User: The target is Chitin-binding type-3 domain-containing protein.

Target sequence: MDKVERAKQIYKAMQFQSAALPDEQAAQVPAVFPAWDAAGAYEAGDRVRYADVLYKCLTAHTAQESWTPDVSPSLWAKVLIPDPSVIPEWEQPGSTNGYSKGDKVTHSGKTWESLADNNVWEPGAIGTESLWKEVA

Starting minibinder: DEEKEREKKKLRRLLRVMVKKLRELFRIFKEEGEKEEVKIMKDLKEQLMNLIRSSKDPELDELLKELEEVQ

All structures and binding effects here are computed predictions, not laboratory measurements.

What happens on changing the binder's glutamate 37 to methionine?

Reply: This change is predicted to strengthen binding. Glu37, in the binder's second helix, only grazes the target's Lys8, whereas methionine rests against the target's Tyr11. A flexible nonpolar chain suits an aromatic ring, which probably explains the gain. The variant becomes the running best.

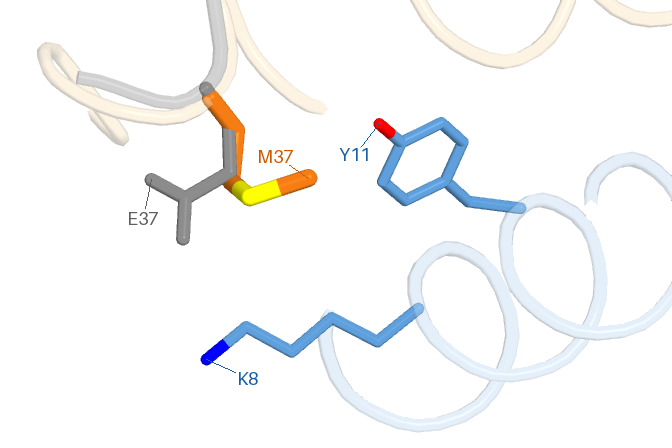
Glutamate 37 to methionine near target Lys8 and Tyr11, with the old side chain gray, the new one orange and target residues blue. Only one of the repeated predictions is pictured each time, with dashes for its possible hydrogen bonds; a bond that most other predictions lack is treated as absent in the text.

User: What about leucine 11 to glutamate with glutamate 24 to methionine?

Reply: The pair scores far below the running best and is dropped. In the binder's first helix, Leu11 lies against target Gln25, and Glu24 forms a salt bridge with target Arg6. The variant cannot be placed reliably, so its contacts are unknown. Losing either the nonpolar contact or the charge pair could be costly.

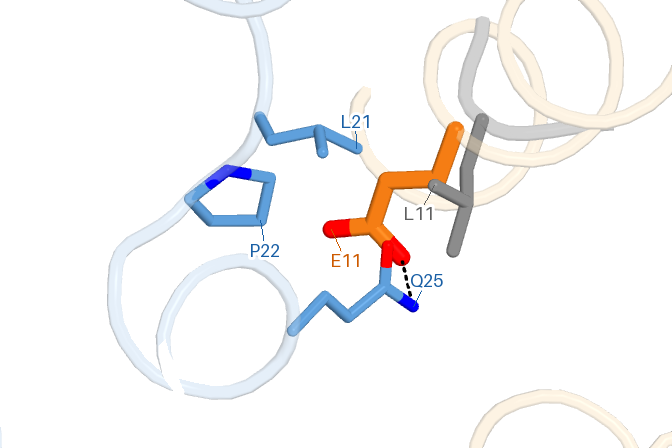
Leucine 11 to glutamate, with target Leu21, Pro22 and Gln25.

User: And phenylalanine 29 to tryptophan with leucine 51 to tyrosine?

Reply: This variant is expected to be a weaker binder, so neither change stays. In the first helix, tryptophan keeps Phe29's contact with target Ala7 but trades Lys8 for Tyr11. In the second, tyrosine keeps Leu51's contacts with target Gln25 and Gln28 but loses Val29. The hydrogen bond from binder Ser54 to target Gln28 also disappears, suggesting that the larger rings disturb the surrounding fit.

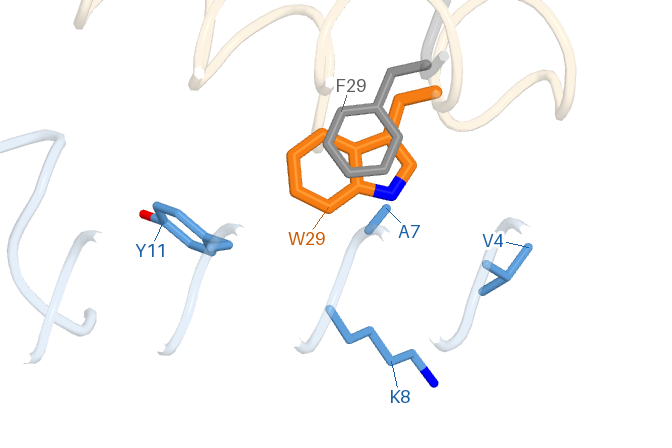
Phenylalanine 29 to tryptophan, with target Val4, Ala7, Lys8 and Tyr11.

User: How does aspartate 43 to tyrosine fare?

Reply: It is predicted to weaken binding greatly, and Asp43 remains. This second-helix aspartate sits near the target's Asp52, so removing its charge might seem helpful. Tyrosine does touch target Ala31 and Asp52, but binder Leu48 loses target Val29. The ring may shift the helix, though the contacts do not account for so large a drop.

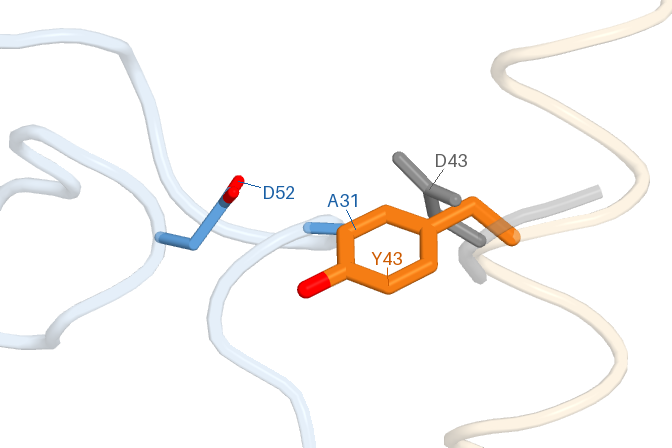
Aspartate 43 to tyrosine, with target Ala31 and Asp52.

User: What comes of glutamate 32 to leucine plus serine 54 to histidine?

Reply: By the model, this variant is much less likely to bind, and it is set aside. Glu32, at the end of the first helix, touches target Lys3 and Val4, while leucine reaches only Val4. Histidine preserves Ser54's hydrogen bond to target Gln28. Binder Phe29 and Glu34 lose target Lys8 and Val4, respectively. An acidic residue may suit this lysine-bearing patch better, but the two changes cannot be separated.

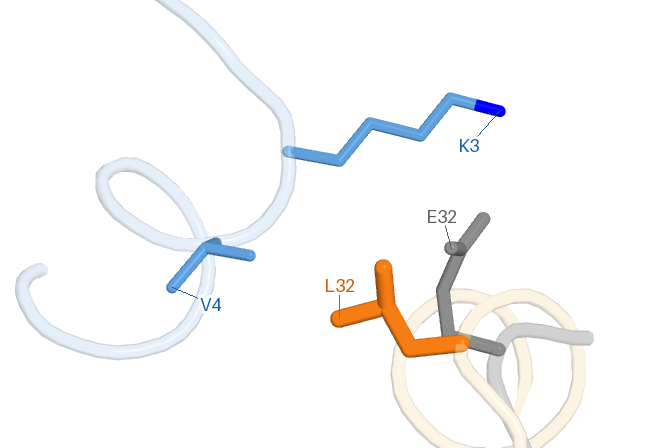
Glutamate 32 to leucine near target Lys3 and Val4, with the old binder overlaid on the new pose.

User: What about methionine 18 to aspartate with leucine 51 to histidine?

Reply: Predicted binding weakens sharply, leaving the running best as it is. Binder Met18 nestles among target Met14, Ser18 and Val32, and binder Leu51 meets target Gln25, Gln28 and Val29. No dependable arrangement emerges for the variant. Burying aspartate's charge in a largely nonpolar patch is a plausible penalty, although histidine may contribute.

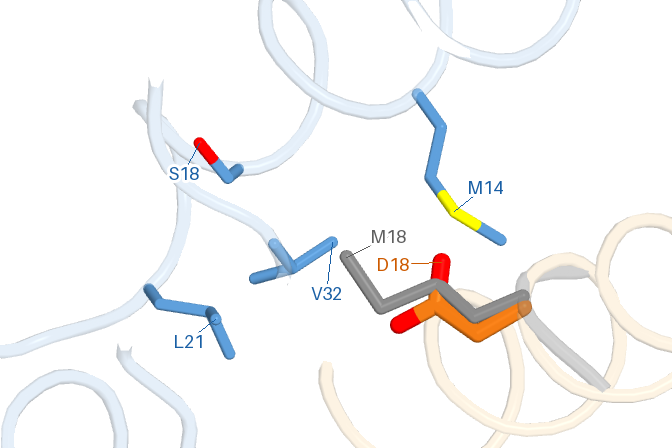
Methionine 18 to aspartate near target Met14, Ser18, Leu21 and Val32, with the variant overlaid on the earlier pose.

User: And lysine 21 to glutamine with glutamine 47 to valine?

Reply: Together they are predicted to destabilize the complex severely, and both are discarded. Binder Lys21 lies along target Ile10 and Met14 and hydrogen-bonds to Gln17. Binder Gln47 covers target Val29, Pro30 and Ala31, bonding to the Ala31 backbone, which valine's side chain cannot do. The variant's position is too uncertain to show which loss matters.

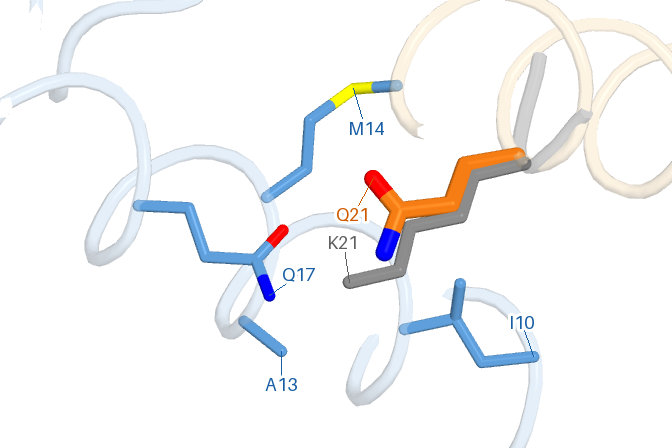
Lysine 21 to glutamine near target Ile10, Ala13, Met14 and Gln17, with the variant overlaid on the earlier pose.

User: How about leucine 25 to valine with glutamine 47 to glycine?

Reply: This variant scores above the running best and replaces it. In the first helix, valine keeps Leu25's contacts with target Ala7 and Ile10 but no longer reaches Tyr11. Glycine gives up the hydrogen bond to target Ala31 and only brushes Gln28 and Val29. Binder Met18 gains target Gln17, while binder Glu31 loses its salt bridge to target Lys3. Smaller side chains might let the helices settle more comfortably, but the contacts, mostly losses, offer no clear explanation.

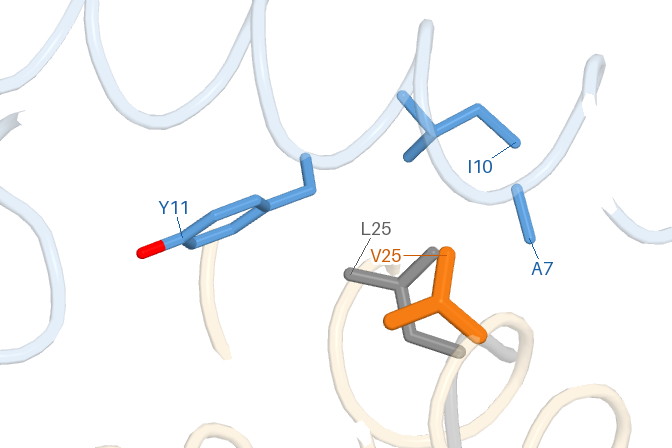
Leucine 25 to valine, with target Ala7, Ile10 and Tyr11.

User: What do leucine 14 to tyrosine and lysine 21 to aspartate do?

Reply: They are expected to make a stronger binder, and both first-helix changes join the running best. Tyrosine retains Leu14's contacts with target Gln17 and Leu21, and adds packing and a hydrogen bond with Ser18. Aspartate stays against target Ile10 and Met14 but lacks lysine's bond to Gln17. A ring with a polar tip seems well matched to this mixed surface, though neither change is tested alone.

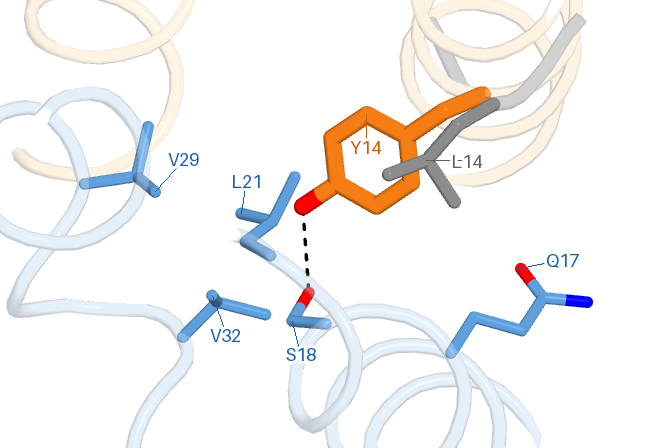
Leucine 14 to tyrosine, with target Gln17, Ser18, Leu21, Val29 and Val32.

User: And methionine 37 to tyrosine with leucine 51 to glutamate?

Reply: The model makes this variant less likely to bind, so it is not kept. Tyrosine holds Met37's contact with target Tyr11 and adds Lys8. Binder position 51 moves from target Gln25 to Val29, Pro30 and Ala31, hydrogen-bonding to the Ala31 backbone. Meanwhile, binder Ile40 and Leu44 lose target Ala31 and Val29, respectively. Drawing a charge onto that nonpolar stretch may cost more than the bond returns.

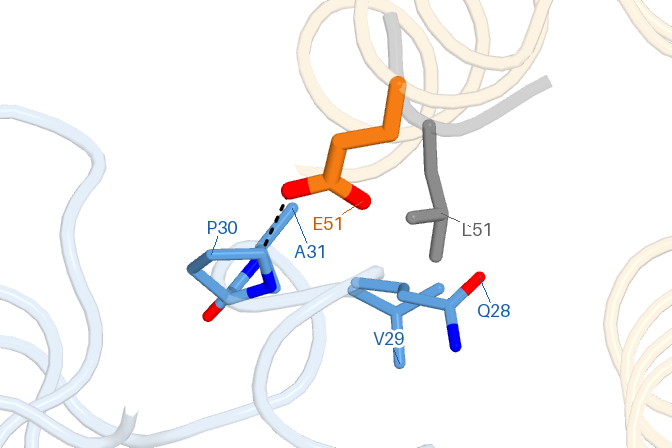
Leucine 51 to glutamate near target Gln28, Val29, Pro30 and Ala31, with the old binder overlaid on the new pose.

User: What about glutamate 2 to threonine?

Reply: Predicted binding is essentially unchanged, and Glu2 stays. This position lies at the start of the binder's first helix, where neither side chain makes lasting contact with the target.

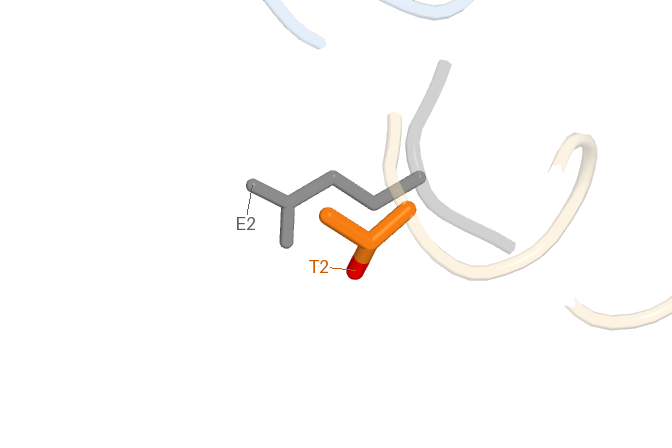
Glutamate 2 to threonine, with the old binder overlaid on the new pose and no target residue close enough to draw.

User: How does glycine 47 to glutamine fare?

Reply: It scores about level with the running best, which keeps Gly47. Glutamine regains target Val29, Pro30 and Ala31, along with the backbone hydrogen bond. However, binder Leu44 and Leu48 lose target Val29, and binder Met18 loses target Val32, so the effects may cancel. This hints that Val25 drove the earlier gain, although the surrounding sequence now differs.

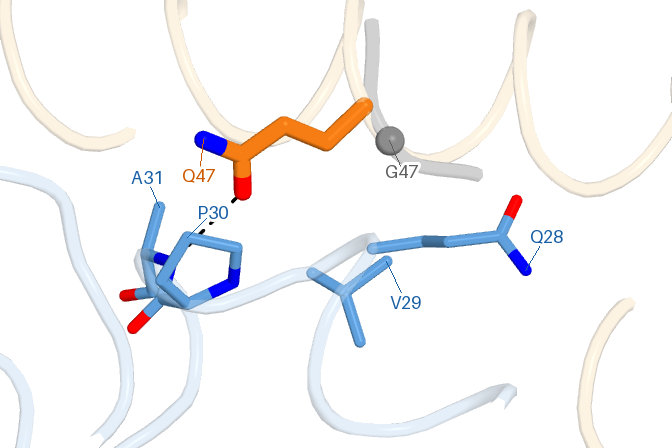
Glycine 47 to glutamine, with target Gln28, Val29, Pro30 and Ala31.

User: What comes of leucine 44 to tyrosine plus asparagine 50 to aspartate?

Reply: A much weaker binder is expected, and the running best stands. Leu44, midway along the second helix, sits against target Val29 and Val32. Tyrosine leaves Val29 and spreads over target Tyr11, Met14, Ala31 and Val32, bonding to the Val32 backbone. Binder Asn50 skims target Gln28, while aspartate has no consistent partner. The ring may crowd the interface, or the added charge may be unfavorable; the extra contacts alone would not suggest this result.

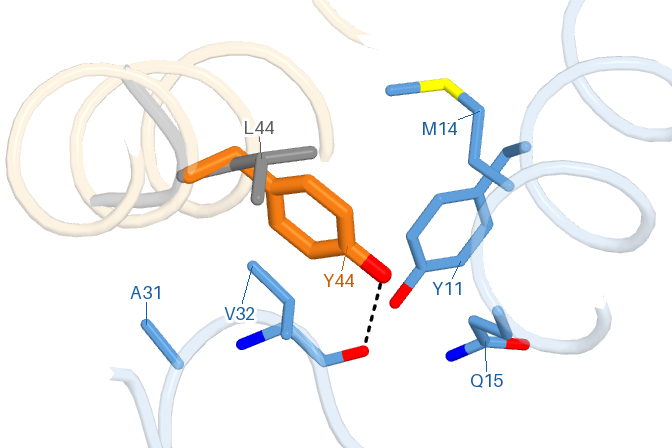
Leucine 44 to tyrosine near target Tyr11, Met14, Gln15, Ala31 and Val32, with the old binder overlaid on the new pose.

User: And asparagine 50 to phenylalanine with leucine 51 to arginine?

Reply: This pair is predicted to destabilize the complex greatly and is dropped. Phenylalanine leans on target Gln28, which Asn50 hardly reaches. Arginine keeps Leu51's contact with target Gln25, adds a hydrogen bond to it and also touches Gln28. Yet binder Leu11 loses target Gln25, and binder Ser54 loses its bond to target Gln28. The bulkier residues appear to displace the existing partners of both glutamines.

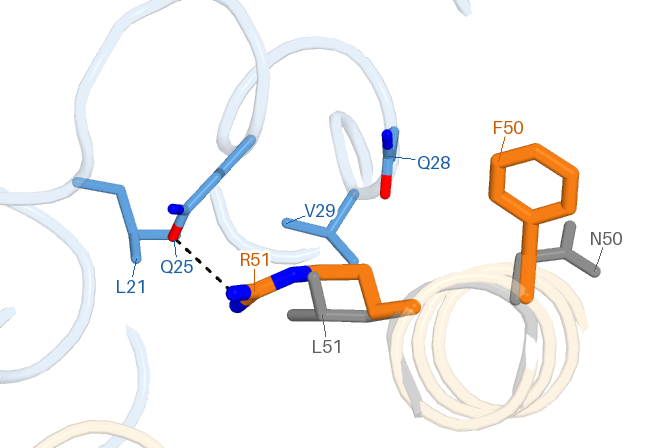
Leucine 51 to arginine and asparagine 50 to phenylalanine near target Leu21, Gln25, Gln28 and Val29, with the old binder overlaid on the new pose.

User: What about lysine 8 to arginine with lysine 35 to glutamate?

Reply: The variant is about as likely to bind, by the model, and is not adopted. Neither binder position, one in each helix, engages the target steadily before or after, which is probably why even a charge reversal is tolerated.

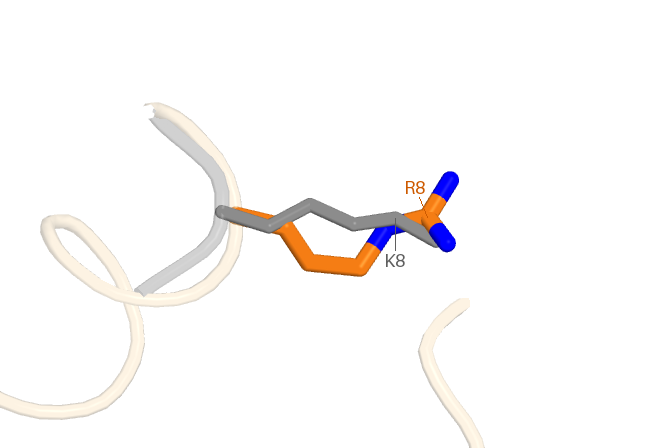
Lysine 8 to arginine, with no target residue close enough to draw.

User: How about glutamate 34 to aspartate with methionine 37 to tyrosine?

Reply: These leave predicted binding much the same, so neither is carried forward. In the binder's loop, the shorter aspartate loses Glu34's contact with target Val4 and just grazes Lys8. Tyrosine again adds target Lys8 to Tyr11, and binder Glu31 recovers its salt bridge with target Lys3. Tyr37 thus seems tolerable, pointing to Glu51 as the likelier problem in the earlier pairing.

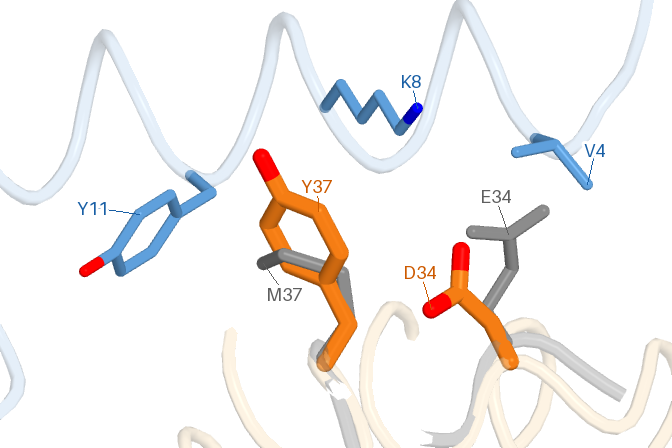
Methionine 37 to tyrosine and glutamate 34 to aspartate near target Val4, Lys8 and Tyr11, with the old binder overlaid on the new pose.

User: And leucine 22 to glutamine with glycine 47 to tyrosine?

Reply: This variant scores below the running best and is set aside. Binder position 22 makes only glancing contact with target Met14 either way. Tyrosine covers target Gln28 through Ala31, far more than glycine does, but binder Ile40 loses target Ala31, and binder Leu44 and Leu48 lose target Val29. The ring may prop the second helix away, or glutamine may weaken the binder's own packing.

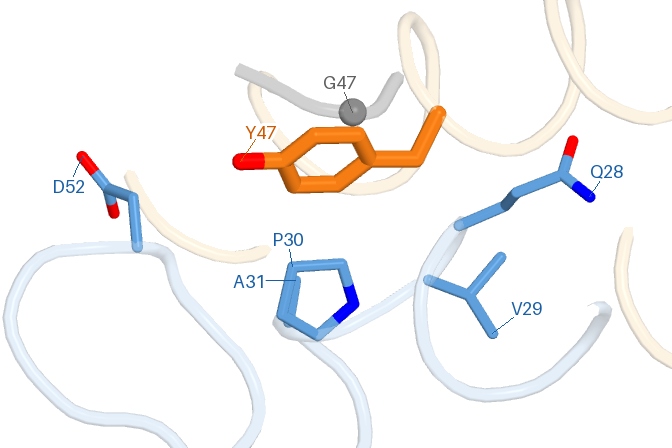
Glycine 47 to tyrosine, with target Gln28, Val29, Pro30, Ala31 and Asp52.

User: Which design is best overall, and what does this target want from a binder?

Reply: The best design carries Tyr14, Asp21, Val25, Met37 and Gly47. It scores far above the start, with a confidently predicted interface.

Its sequence: DEEKEREKKKLRRYLRVMVKDLREVFRIFKEEGEKEMVKIMKDLKEGLMNLIRSSKDPELDELLKELEEVQ

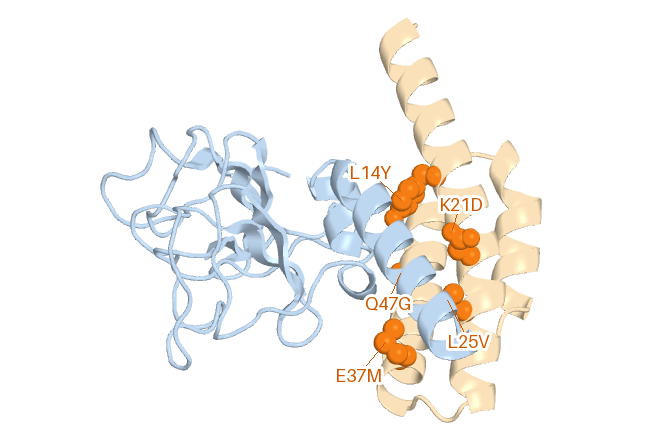
The whole final complex, with the target pale blue, the binder pale orange and side chains that differ from the start as orange spheres.

The predictions favor a mostly nonpolar face across both binder helices. Val25, Ile28 and Phe29 gather around target Ala7, while Met37, Ile40 and Met41 cover target Tyr11. Methionine in place of glutamate at 37 is the only gain traced to a single change. Binder Met18 meets target Met14 and Val32, and binder Leu44 and Leu48 hold target Val29, a region where medium-sized hydrophobic side chains seem to fit.

Around that face, the favored design has polar pairings: binder Tyr14 with target Ser18, Glu24 with target Arg6, and Ser54 with target Gln28. Binder position 47 accepts glycine or glutamine, and positions 2, 8 and 35 tolerate the changes tried.

The predictions disfavor tyrosine at binder position 43. They also disfavor variants with tyrosine at 44 or 47, aspartate at 18, or any tested replacement of Leu51, although these all come with a second change. Above all, they caution against buying new contacts with bulk or charge that dislodges neighboring packing.